Mutating a minibinder against glycerol-3-phosphate cytidylyltransferase

The target, glycerol-3-phosphate cytidylyltransferase from Actinomycetes: MARIGYAPGAYDLFHVGHLNILRLAKQHCDHLIAGVVSDEMLELTKGARPVVPLAERMEIVRHISFVDEVVAEVVPDKVDTWRSVGFDVIFKGDDWRGTAKGDKLERDFAAVGVEVHYFPYTVHTSSTALRRALAQLDGLAPAPGPAAVAPVLPVHEAGVLSQA

The starting binder, 71 residues long: MTKEQLKELVQTIRDNREIYELEGDSAVIRGLYRSYLAILVAVLLKNGDIETAAEQQAVYDEVLAEDEAAQ

Here is the predicted structure of the unmutated complex.
Amino acid sequence: MARIGYAPGAYDLFHVGHLNILRLAKQHCDHLIAGVVSDEMLELTKGARPVVPLAERMEIVRHISFVDEVVAEVVPDKVDTWRSVGFDVIFKGDDWRGTAKGDKLERDFAAVGVEVHYFPYTVHTSSTALRRALAQLDGLAPAPGPAAVAPVLPVHEAGVLSQA
Amino acid sequence: MTKEQLKELVQTIRDNREIYELEGDSAVIRGLYRSYLAILVAVLLKNGDIETAAEQQAVYDEVLAEDEAAQ
Repeated sequence: MARIGYAPGAYDLFHVGHLNILRLAKQHCDHLIAGVVSDEMLELTKGARPVVPLAERMEIVRHISFVDEVVAEVVPDKVDTWRSVGFDVIFKGDDWRGTAKGDKLERDFAAVGVEVHYFPYTVHTSSTALRRALAQLDGLAPAPGPAAVAPVLPVHEAGVLSQA
Repeated sequence: MTKEQLKELVQTIRDNREIYELEGDSAVIRGLYRSYLAILVAVLLKNGDIETAAEQQAVYDEVLAEDEAAQ
């Protein structure tokens, strides 16, 4: 039986830290689903919208060769996501281990036979530097928002003005 | 941006080159890398670092030529 893994995340301003988490996750499953958290859910849970719209974040992640499937995560509760998506293991950074939210996650998924697997939490400065750069180019506040420069991904016109 | 912040941005783009090196057969991934290089060039020019901007523009041009050849 194929072991299905689920790696939720914002995957905003995709960077090497995201790549490394997905690579590690694929080592622990046969079929890796990346759950890309919607703009609305990020605003509810993190207090800010992502720089890159959901569809573009999903398209980028879909092209990472060891990601087998990409889904939108549109509800806040991980067990509700599991009911609609289906997986055998969910991957989280170990900053959740031993916290109230990590304990709840583990209890909820133990009740339905889903493993919670933690990876070492890695702090990566990539999104901070990129957010600062974008803010300077467009005069945006440092807080994330609908980007004045949506990194125009290969699926449509890519930053023609920034090709100077 | 400070000189230290500009160096962080250059290093961020350098680190993210790994994505392009692993998945650069994808036009989507090549486009992502070009977008990051374009942001870097624009910021370097805005902050007066013409020499580094030219160096990074050359990398951008190389990746763009790959996209055109792949079409």

The binder has three helices and meets the target mainly through the first two and the loop between them. On the target, one part of the site runs from Phe14 to Arg23, another from Glu59 to Ser65, and another along the helix from Ala129 to Leu137. Every structure and outcome here comes from computer prediction, with no experiment behind it.

Each mutant is made from, and compared with, the best design so far, called the template. Mutated positions always belong to the binder.

1. Q: Ala27, in the binder's second helix, has no lasting contact with the target. What happens when it becomes Met?

A: The predicted loss is large, and the starting design remains the template. Met27 finds no steady partner either, but the binder shifts. Its Val28 leaves target Glu59 and its Leu32 leaves target Ile60, while its Glu8 picks up target Ala129. The longer side chain may act indirectly, disturbing how the start of this helix sits.

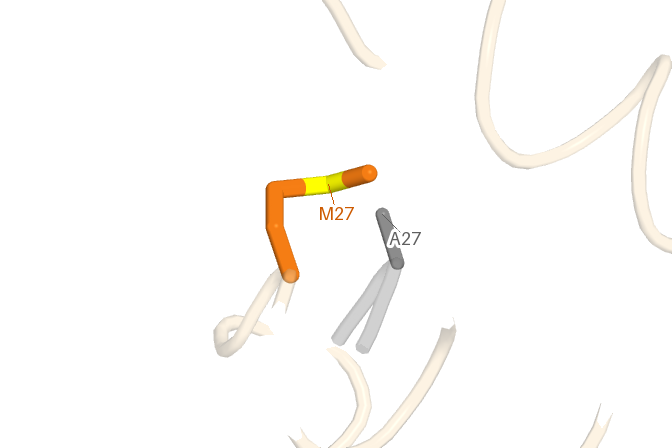
Ala27 to Met, with no target residue near enough to draw; in the close-ups the old side chain is gray, the new one orange and target residues blue. These views use one predicted model apiece and draw its polar contacts as dashes; the text goes by what most predictions agree on, which may be fewer bonds.

2. Q: Asn16, in the first helix, packs against target His15 and hydrogen-bonds to the backbone of target Val16. How does Asn16 to Asp fare?

A: Computed binding goes up, and this mutant becomes the template. Asp16 keeps both interactions. The pose adjusts so that binder Glu8 meets target Ala129, and binder Ile39 gains the contact with target Leu130 that binder Thr12 gives up. Asp is nearly the same shape as Asn, and its negative charge may make it a better acceptor for a backbone NH.

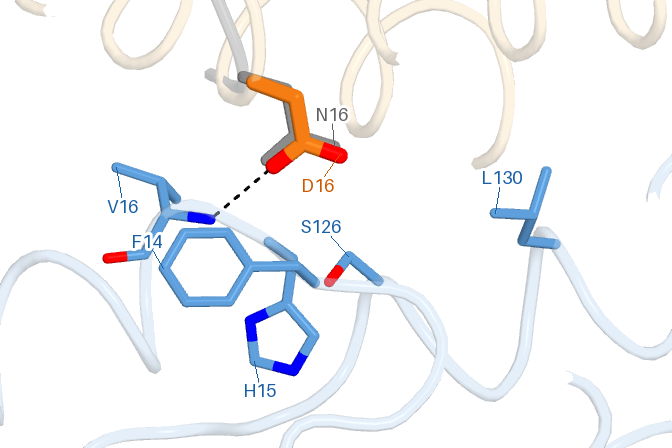
Asn16 to Asp beside target Phe14, His15, Val16, Ser126 and Leu130.

3. Q: Leu22, late in the first helix, only grazes target Leu19 and Arg23. What does Leu22 to Met do?

A: The mutant scores far below the template and is set aside. The binder can no longer be placed reliably on the target, so there are no new contacts to examine. Such light contacts do not explain so large an effect from one hydrophobic residue replacing another.

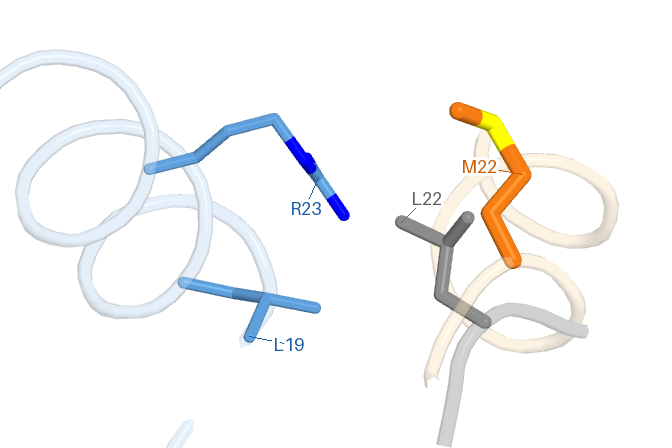
Leu22 to Met near target Leu19 and Arg23.

4. Q: Ile19, in the first helix, nestles against target Phe14, His15, Val16 and Leu19, while Gln57, in the third, has no regular partner. What follows from Ile19 to Thr together with Gln57 to Glu?

A: Computed binding falls sharply, and neither mutation is kept. The docking becomes uncertain. Thr is smaller and more polar than Ile and would probably cover this largely hydrophobic patch less well. That makes it the likelier cause, but the pair cannot be separated here.

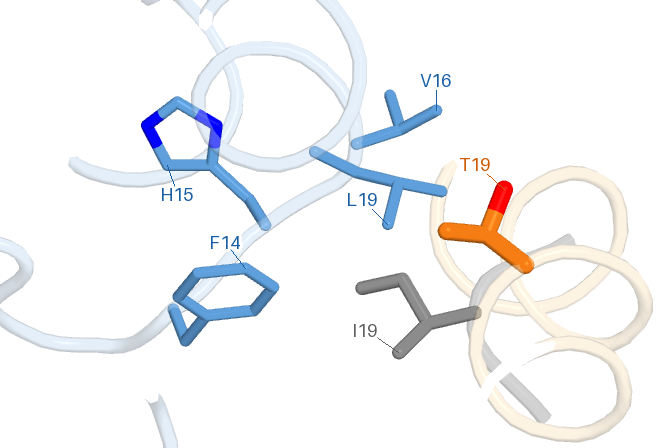
Ile19 to Thr among target Phe14, His15, Val16 and Leu19, with the mutant laid onto the template's pose.

5. Q: Glu18, in the first helix, lies against target Val16 and Leu19 and forms a salt bridge with target Arg23. What is the effect of Glu18 to Trp?

A: The predicted effect is strongly negative, so Glu18 stays. No dependable complex emerges. Trp offers hydrophobic surface but cannot form the salt bridge, and its rigid rings may fit poorly where a slender, flexible side chain lay.

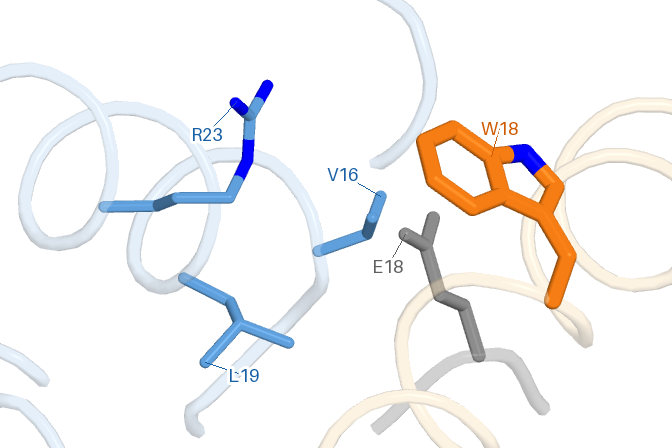
Glu18 to Trp beside target Val16, Leu19 and Arg23.

6. Q: Ala42, in the second helix, touches target Leu137. How does Ala42 to Trp compare?

A: It brings a large predicted loss and is dropped. The binder's position is left unresolved. A methyl group lets a helix approach its partner closely, and there may be too little room for Trp between Leu137 and the target's nearby proline-rich tail.

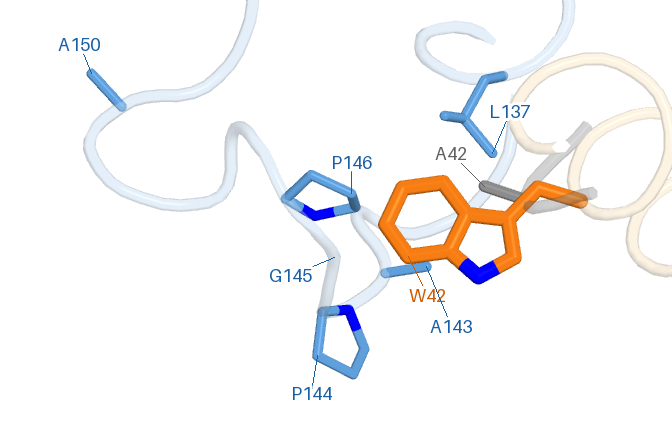
Ala42 to Trp with target Leu137, Ala143, Pro144, Gly145, Pro146 and Ala150.

7. Q: Tyr60, in the third helix, rests on Pro151 in the target's tail. What comes of Tyr60 to Arg?

A: Computed binding goes down steeply, and Tyr60 is retained. The mutant has no trustworthy bound arrangement. Aromatic rings pack well on proline, and a flexible, charged Arg may be a poor substitute. Tyr could also be supporting the binder's own fold.

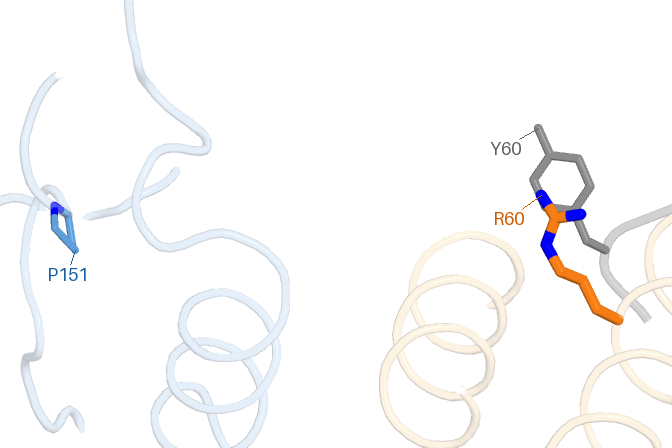
Tyr60 to Arg next to target Pro151.

8. Q: Ile19 sits on target Phe14, His15, Val16 and Leu19, and Ile39, in the second helix, on target Leu130 and Leu134. What happens with Ile19 to Leu plus Ile39 to Val?

A: The pair scores well below the template, and both isoleucines stay. The prediction cannot settle on a pose. Both mutations preserve hydrophobic character, but Leu branches at a different carbon and Val is a carbon shorter. Exact shape may matter at one or both positions, though neither mutation is tested alone.

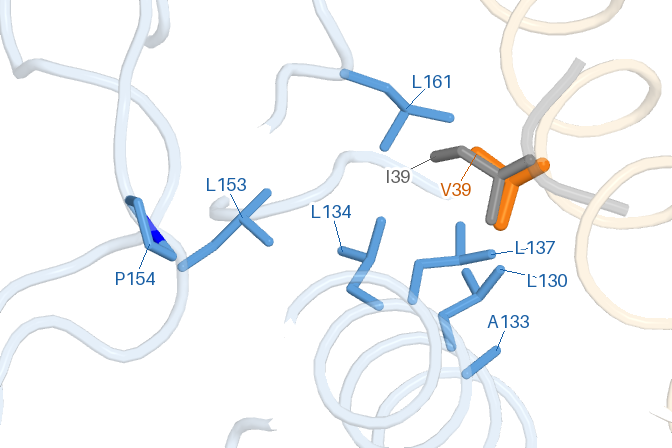
Ile39 to Val with target Leu130, Ala133, Leu134, Leu137, Leu153, Pro154 and Leu161.

9. Q: Arg34, in the second helix, makes no consistent contact with the target. What does Arg34 to Leu do?

A: There is a predicted gain, and Leu34 joins Asp16 in the template. Leu34 has no steady target partner either, so the contacts do not account for the result. One possibility is that it improves packing within the binder.

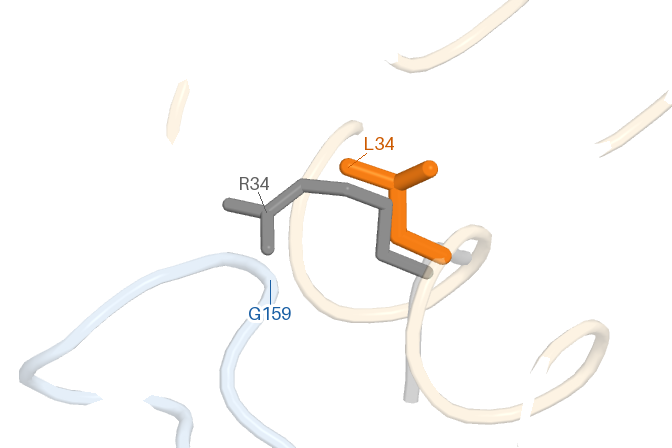
Arg34 to Leu near target Gly159.

10. Q: Glu23, in the loop after the first helix, packs on target Ile64 and Ser65 and hydrogen-bonds to both the backbone and side chain of that serine. How does Glu23 to Asn turn out?

A: The predicted effect is negative, and the template keeps Glu23. Asn23 preserves the hydrogen bonds and the contact with Ile64 but no longer packs on Ser65. Being shorter and neutral, it probably fits less snugly and may form weaker hydrogen bonds.

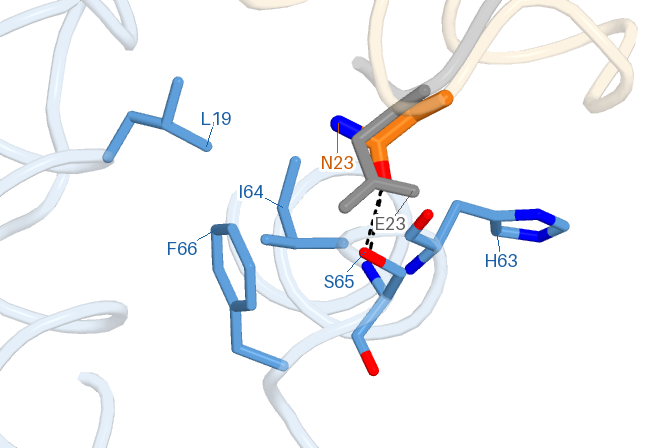
Glu23 to Asn with target Leu19, His63, Ile64, Ser65 and Phe66.

11. Q: Leu22 lies just within reach of target Leu19 and Arg23. What is the result of Leu22 to Lys?

A: Computed binding drops a long way, and the mutant is discarded. No convincing pose is found. A positive charge may be unwelcome beside target Arg23 and the hydrophobic Leu19. Neutral Met also lost heavily here, however, so charge cannot be the whole account of this position.

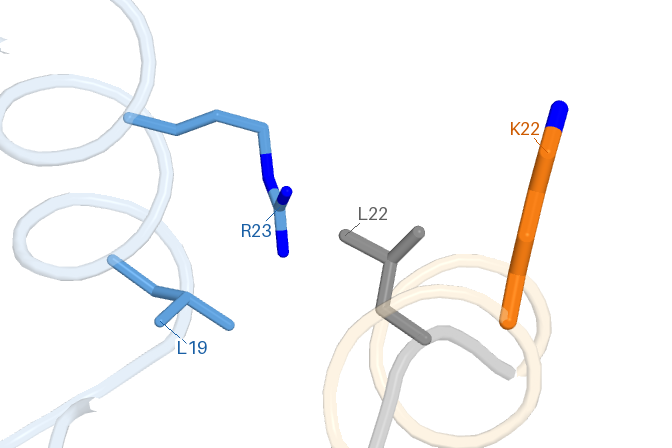
Leu22 to Lys near target Leu19 and Arg23.

12. Q: Gln5, in the first helix, leans on target Arg132, and Ile29, in the second, on target His63. What about Gln5 to Met combined with Ile29 to Leu?

A: The combination gives a large predicted loss and is not carried forward. Met5 still touches Arg132. Leu29 keeps His63 and also reaches target Ile64, but binder Ser26 stops packing on His63. The fit around that histidine may be disturbed, although Met5 could contribute too. An added contact does not by itself improve a design.

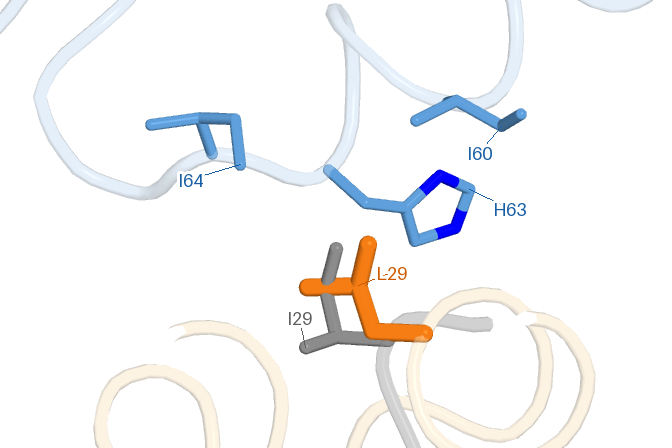
Ile29 to Leu beside target Ile60, His63 and Ile64.

13. Q: Glu23 contacts target Ile64 and is hydrogen-bonded to target Ser65. What happens with Glu23 to Phe?

A: The predicted effect is heavily negative, and Glu23 remains. The binder has no well-defined placement. A Phe side chain cannot make those hydrogen bonds and adds bulk. Since Asn keeps the bonds and loses less, polar pairing with Ser65 appears to matter here.

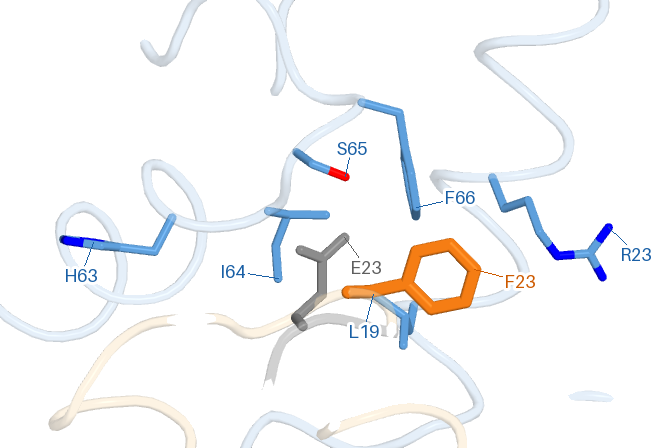
Glu23 to Phe with target Leu19, Arg23, His63, Ile64, Ser65 and Phe66.

14. Q: Neither Gly24, in the loop, nor Gly31, in the second helix, is in steady touch with the target. What do Gly24 to Lys and Gly31 to Arg do together?

A: The mutant scores above the template and replaces it. Lys24 has no regular target contact, while Arg31 packs on target Pro146. The pose shifts, bringing binder Met1 onto target Ala133, binder Leu22 onto target Phe66 and binder Ser35 onto target Pro144. Replacing a flexible glycine may firm up the second helix, and the new packing may help, but neither mutation can be credited alone.

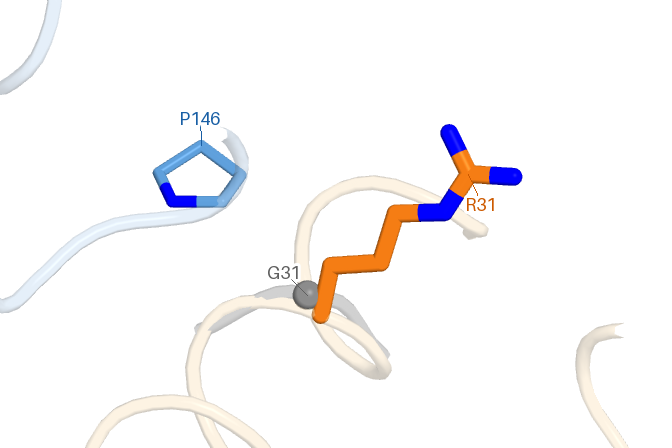
Gly31 to Arg beside target Pro146, with the old binder laid onto the new pose.

15. Q: Ser26, in the loop, both packs against target His63 and hydrogen-bonds to it. How does Ser26 to Thr fare?

A: Computed binding goes down, so Ser26 stays. Thr26 still packs on His63, but the hydrogen bond is gone, and a new contact between binder Ile50 and target Ser162 does not make up the difference. The extra methyl group may turn the hydroxyl away from the histidine.

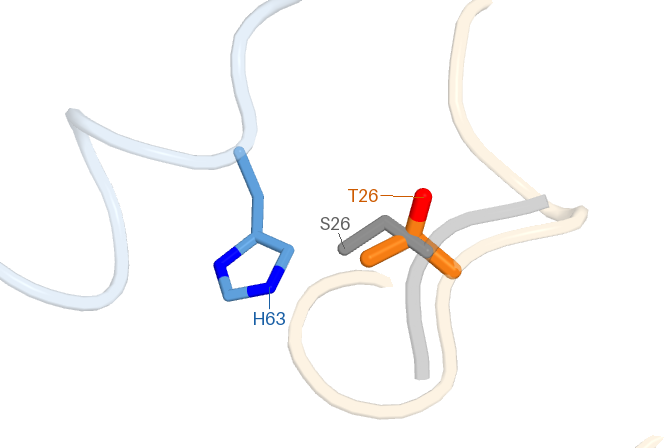
Ser26 to Thr next to target His63.

16. Q: In the current template, Leu22 packs on target Leu19 and Phe66. What does Leu22 to Met do in this setting?

A: Computed binding is essentially unchanged, and the template stands. Met22 packs on the same residues as Leu. This very mutation caused a large predicted loss in mutant 3, before Leu34, Lys24 and Arg31 were present. The interface may now be more tolerant, or the shifted pose may suit either side chain.

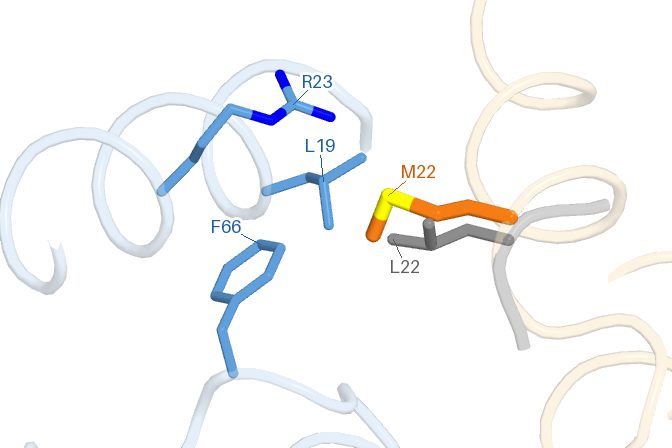
Leu22 to Met with target Leu19, Arg23 and Phe66.

The best design overall is mutant 14, carrying Asn16 to Asp, Gly24 to Lys, Gly31 to Arg and Arg34 to Leu. It scores far above the starting binder, and its interface is predicted with confidence.

Its sequence: MTKEQLKELVQTIRDDREIYELEKDSAVIRRLYLSYLAILVAVLLKNGDIETAAEQQAVYDEVLAEDEAAQ

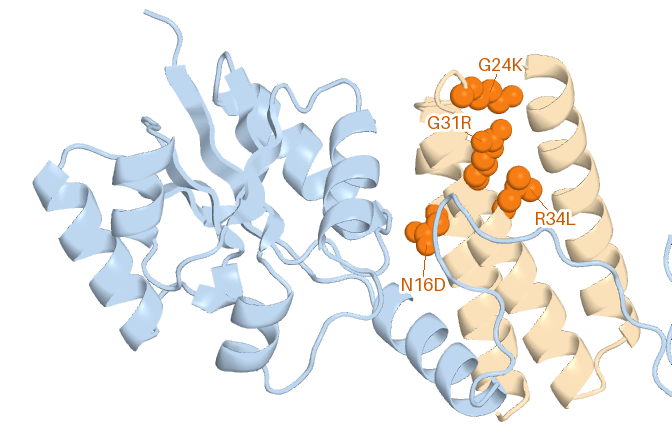
The final complex, with the target pale blue, the binder pale orange and the side chains that differ from the start shown as orange spheres.

The predictions favor a binder with closely fitted hydrophobic residues and well-placed polar ones. Around target Phe14 to Arg23, they favor Asp16 to hydrogen-bond with the Val16 backbone, Glu18 to pair with Arg23, and Ile19 to cover the patch. Binder position 22 suits Leu, with Met tolerated only in the final setting. At target His63 and Ser65, the preferred hydrogen-bonding partners are binder Ser26 and Glu23, respectively.

Along the target helix bearing Leu130, Leu134 and Leu137, the best design uses Ile39 and a small Ala42. It meets the proline-rich tail with Arg31 and Tyr60, among others. The evidence for Ile19, Ile29, Arg31 and Ile39 comes only from paired mutations. Positions without steady target contacts count too, with Ala preferred over Met at 27 and Leu over Arg at 34.

The predictions argue against bulky aromatics at binder positions 18, 23 and 42, against positive charge at 22 and 60, and against assuming that a similar side chain will preserve a hydrogen bond or a close fit.